User: The target is a HIT domain-containing protein from the Terrabacteria group.

Target sequence: MDCLFCKMIKGDVPCKKIYEDDLVIGILDLYPDSDGHTLIIPKEHYEDLTKIPNELLIHINDVVKEIMPTLMDKMKAKSFSTRVNYGESQAIKHYHMHLLPNYHMKPVTIKQDEAYDILKDVFKSN

Starting nanobody, numbered sequentially: QVQLQESGGGLVQAGGSLRLSCAASGTIFNPDIVGWYRQAPGKERELVASIIGEDDTDYADSVKGRFTISRDNAKNTVYLQMNSLKPEDTAVYYCAVIRITRGVPITVTEYWGQGTQVTVSS

This is the structural model for those sequences.
Amino acid sequence: MDCLFCKMIKGDVPCKKIYEDDLVIGILDLYPDSDGHTLIIPKEHYEDLTKIPNELLIHINDVVKEIMPTLMDKMKAKSFSTRVNYGESQAIKHYHMHLLPNYHMKPVTIKQDEAYDILKDVFKSN
Amino acid sequence: QVQLQESGGGLVQAGGSLRLSCAASGTIFNPDIVGWYRQAPGKERELVASIIGEDDTDYADSVKGRFTISRDNAKNTVYLQMNSLKPEDTAVYYCAVIRITRGVPITVTEYWGQGTQVTVSS
């Protein structure tokens, strides 16, 4: 598989993972649009919104509900946006949901590696 | 066209040290991800050390504390300092870089070196 996200999930390409469970990973976007910009990515490859099973969409939404308050707290965010791209705006053809604390409310103020230092151990699960 | 060339491999006794270099030719010395990988005979290639962005380094558990990845932007070169070498470190070592060109669509390009042999004798 030549998919960048699949390679990251296998451990073949490094990424800044802040969340993981049996079905999804959460990684920091390399070029964030807001502080703590996170991608929730299913471990199985589904090309886009039209291909991913609804049960997995429900799980992803449950993960967002679980982590959003802490992600907002750690990023000192007062607002939170999610974004799913489809078509030409979807840069990597593996379904992913963008999590965007303070999107369009404040500019990016910290580097991605600073966000990682804040978040890397926050969402550890067994 | 970009080429990566590893150097610094060779034969060393257990407990010794080697420093691998990976020099980039061409104009791509702004890689988004840099990695050192190794492949022992009959084994799959594994990620050993990485830099994400400017200086966010990480290591495989098997080499943590013994290996250090670094880069020198002025020389377009990435290094792997390997200390306290063990026979289990014997492998061909590859450097790789990943460049992510932002746009619509995003372009992801991988560049790989040809590899350098490291042999650790007991």

All structures and binding outcomes here come from computation, not experiment.

In the first trial, what does the binder substitution P31D do in CDR1?

Advisor: Computed binding goes up, making this design the incumbent. P31 has no consistent target contact, and D31 only grazes target Y31. Elsewhere, binder I100 gains packing on target L4, and V104 on S89 and A91, while binder D32 loses target Y31 and I52 loses P14. The benefit may be indirect, through a shifted pose.

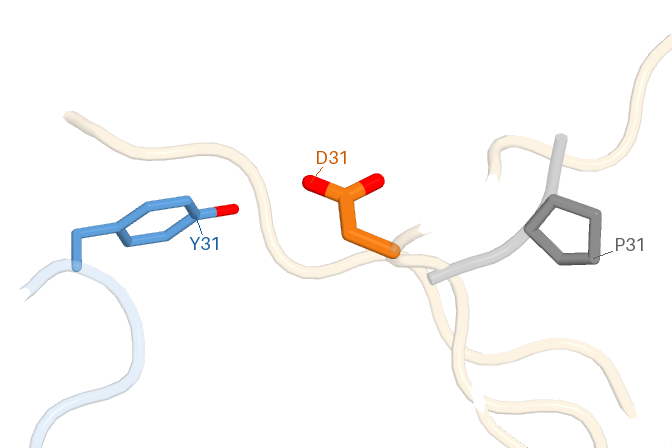
P31D near target Y31, with the old binder overlaid on the new pose, the old side chain gray, the new orange and target residues blue. The close-ups each come from a single predicted structure, whose polar contacts are dashed; the text follows the consensus of the predictions, so the two can differ.

User: What about I100K, in CDR3?

Advisor: Computed binding goes down sharply. I100 packs against target L4 and L30, and its backbone hydrogen-bonds to Y31. With lysine, no reliable pose emerges, plausibly because this hydrophobic patch cannot accommodate a charge.

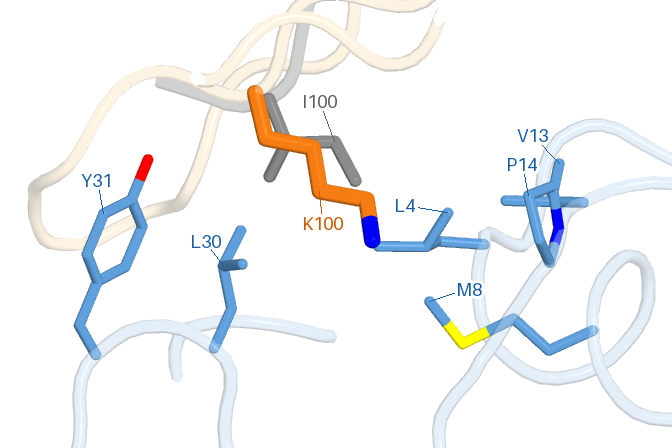
I100K amid target L4, V13, P14, L30 and Y31.

User: And I33L, in CDR1?

Advisor: It sends computed binding down. Both isomers rest against target P14, so the contacts don't explain the loss. Isoleucine's branching near the backbone may fit better.

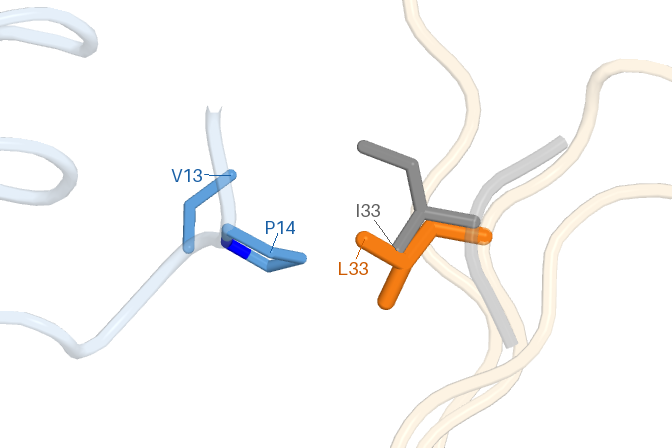
I33L with target V13 and P14.

User: How does G103E fare in CDR3?

Advisor: Computed binding holds about level, so the incumbent stays. Glycine and glutamate alike only brush target A91, suggesting a peripheral position. Binder I98 gains packing on target V13, and binder D55 and D56 approach target D113, without net benefit.

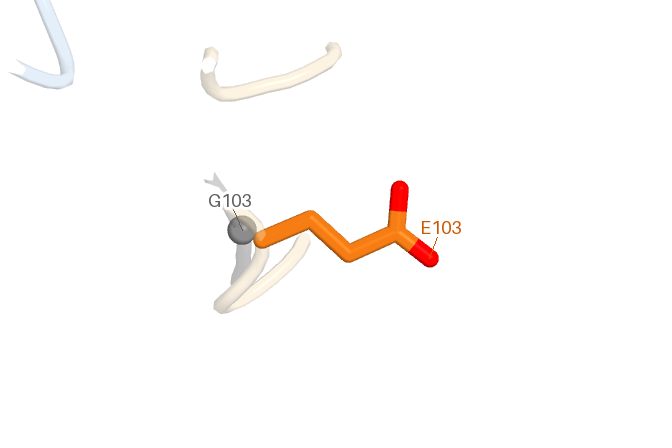
G103E, with no target residue near enough to draw.

User: What happens with R102I, next door?

Advisor: Down goes computed binding. R102 lies against target Y31 and forms a salt bridge with target D33. Isoleucine keeps the packing but loses the bridge, and binder V104 leaves target S89 and A91. A branched, nonpolar residue may unsettle this loop.

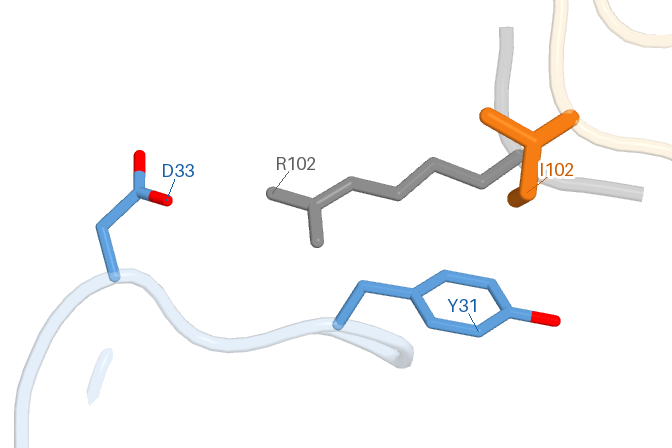
R102I with target Y31 and D33.

User: And P105D, further along CDR3?

Advisor: Computed binding goes down. Either residue merely skims target A91, but binder R102 loses its bridge to target D33, and V104 its packing on S89 and A91. Proline's rigid backbone probably helps position these neighbours.

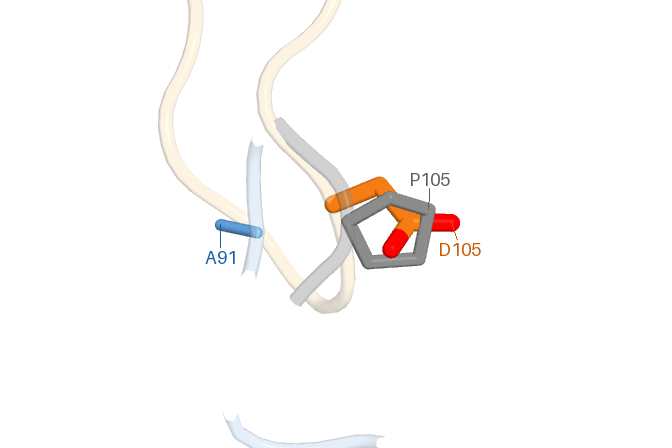
P105D beside target A91.

User: What does I52R do in CDR2?

Advisor: Computed binding goes up, and I52R joins P31D in the incumbent. I52 has no stable contact by now, whereas arginine packs against target L30, probably thanks to its longer reach. Binder I98 also gains target V13, and D55 and D56 approach target D113, but those shifts brought no benefit with G103E.

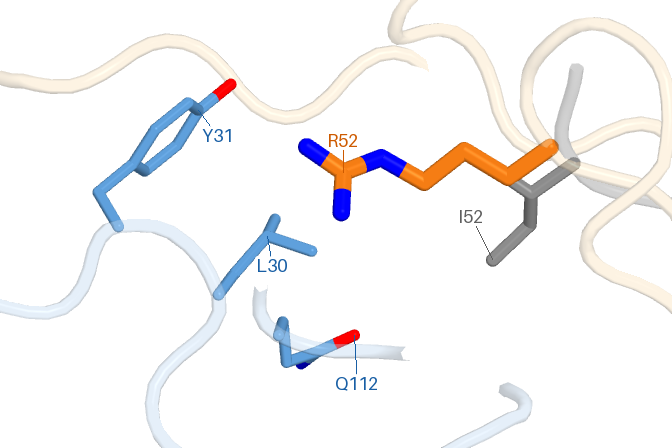
I52R with target L30, Y31 and Q112.

User: How about I98Y, in CDR3?

Advisor: That takes computed binding down. Tyrosine packs on target V13 as isoleucine does, and hydrogen bonds appear from binder D31 to target Y31 and from R52 to the L30 backbone. However, binder I100 loses its L30 packing and Y31 hydrogen bond, and R102 its salt bridge. The bulky ring may displace CDR3.

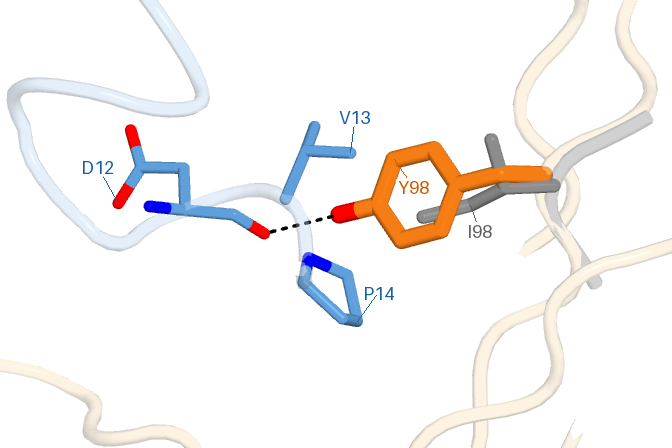
I98Y with target D12, V13 and P14.

User: And D56E, in CDR2?

Advisor: Computed binding goes down. D56 forms a salt bridge with target K16 while lying against the like-charged D113. Glutamate stays against D113 but loses K16, so the longer side chain seems to misplace the charge.

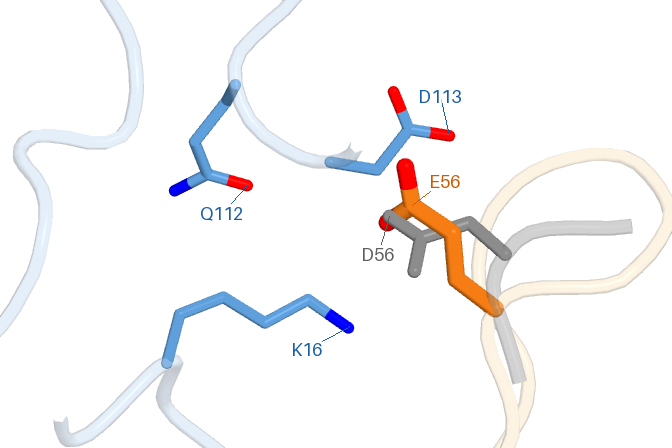
D56E with target K16, Q112 and D113.

User: What comes of R102N, in CDR3?

Advisor: Computed binding is essentially unchanged, and the incumbent keeps arginine. Asparagine retains the packing on target Y31 without bridging to target D33. The bridge therefore looks dispensable, and isoleucine's loss more likely reflects its shape, its nonpolarity or the disturbed V104 contacts.

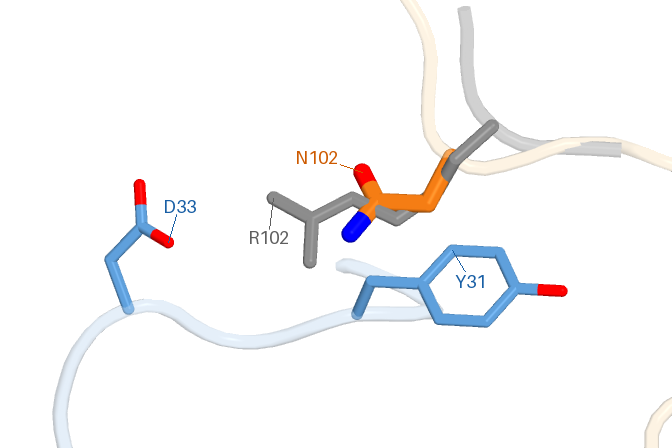
R102N with target Y31 and D33.

User: What about D56R, in CDR2?

Advisor: Computed binding goes down a long way. Arginine gains a salt bridge with target D113 and a hydrogen bond to Q112, but replaces aspartate's attraction to K16 with a like-charge encounter. Together with D56E, this suggests that pairing with K16 matters more.

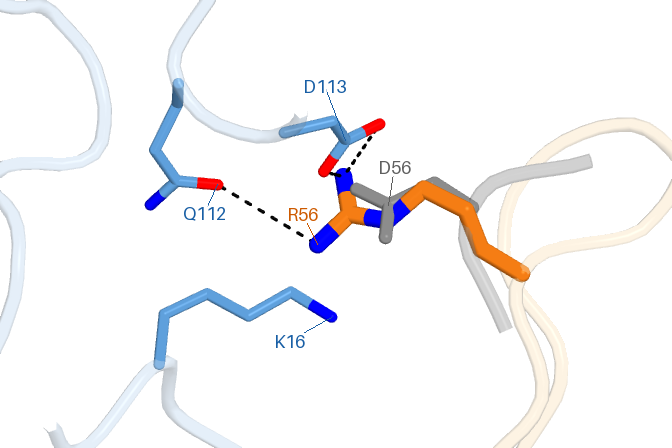
D56R with target K16, Q112 and D113.

User: And V108G, in CDR3?

Advisor: With glycine, computed binding goes down. Valine packs against target L4, while glycine scarcely reaches L4 or K7. Binder D31 gains contact with target Y31, but I100 loses its hydrogen bond, R102 its bridge and V104 its S89 packing. Removing the side chain probably costs both hydrophobic contact and loop stability.

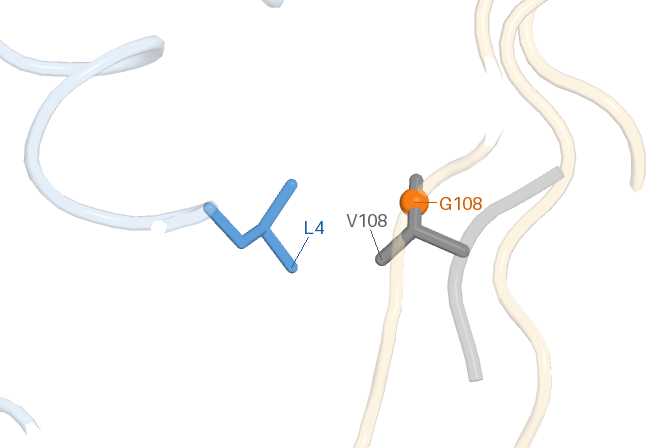
V108G beside target L4.

User: How does S50R fare in CDR2?

Advisor: Computed binding goes down steeply. The small serine sits against target P14, and with arginine the complex cannot be modelled confidently. There is probably too little room for a long, charged side chain.

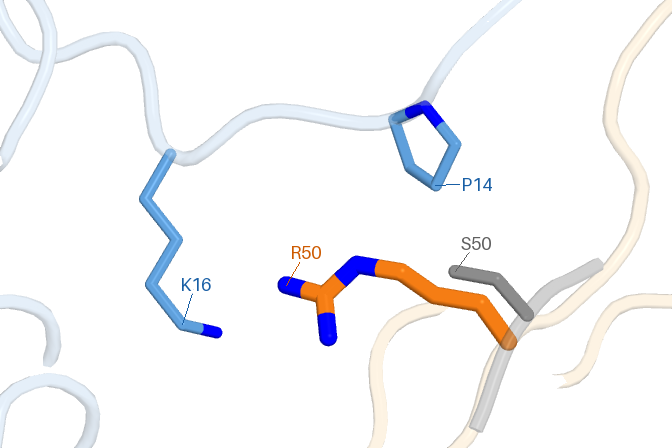
S50R with target P14 and K16.

User: What does V104L do in CDR3?

Advisor: Computed binding goes up, so the incumbent takes on V104L. Leucine keeps valine's packing on target S89 and A91, and binder I106 gains contact with target L4. The slightly larger hydrophobic side chain may seat the loop more snugly.

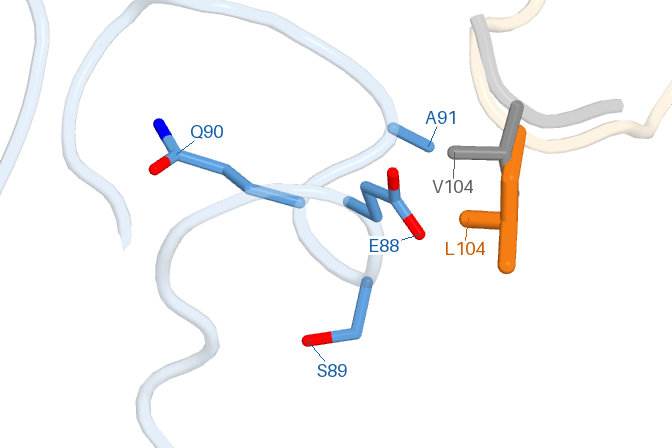
V104L with target E88, S89, Q90 and A91.

User: And P105I, beside it?

Advisor: It drives computed binding far down. Isoleucine, like proline, hardly meets target A91. Binder D31 gains a hydrogen bond to target Y31, but I100 loses its hold on L30 and Y31, and framework E44 loses a salt bridge with target K10. With both charged and hydrophobic replacements losing ground, proline's backbone constraint looks important.

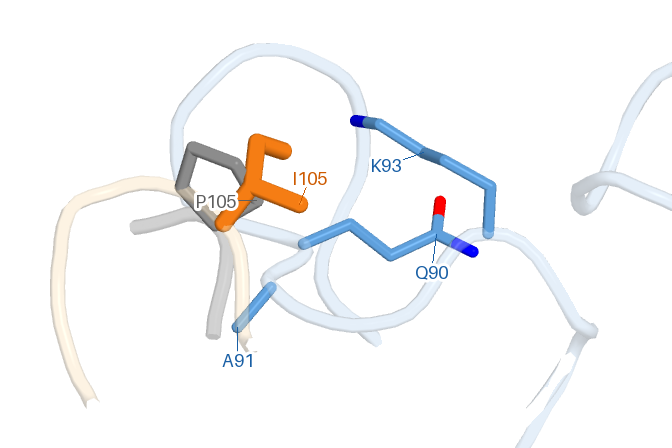
P105I with target Q90, A91 and K93.

User: Which design is best overall?

Advisor: The incumbent carrying P31D, I52R and V104L. Its computed binding is far above the starting design's, and its interface is predicted with confidence.

Final sequence: QVQLQESGGGLVQAGGSLRLSCAASGTIFNDDIVGWYRQAPGKERELVASIRGEDDTDYADSVKGRFTISRDNAKNTVYLQMNSLKPEDTAVYYCAVIRITRGLPITVTEYWGQGTQVTVSS

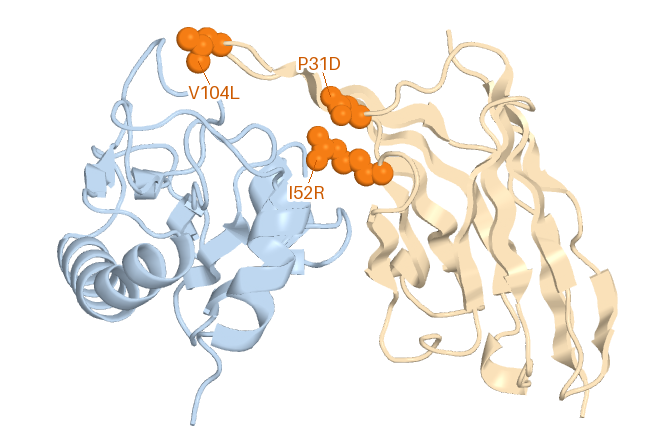
The final complex, target pale blue and binder pale orange, with side chains changed from the start as orange spheres.

User: What does this target want from a binder?

Advisor: The predictions favor aliphatic side chains across CDR3: I98 on target V13, I100 on L4 and L30, L104 on S89 and A91, and V108 on L4. Binder I106 also packs on L4 and I92, though it goes untested. Proline at binder position 105 appears to shape this loop, while 102 accepts arginine or asparagine against target Y31.

Outside CDR3, they favor binder I33 and a small S50 against target P14, a long R52 reaching L30, and a short, acidic D56 paired with K16. Aspartate at binder position 31 seems to help indirectly. Binder E44 and E110 form salt bridges with target K10 and K7, also untested.

The predictions argue against lysine at binder position 100, bulk at 50 or 98, leucine at 33, isoleucine at 102, glycine at 108, a longer or positive residue at 56, and replacing P105.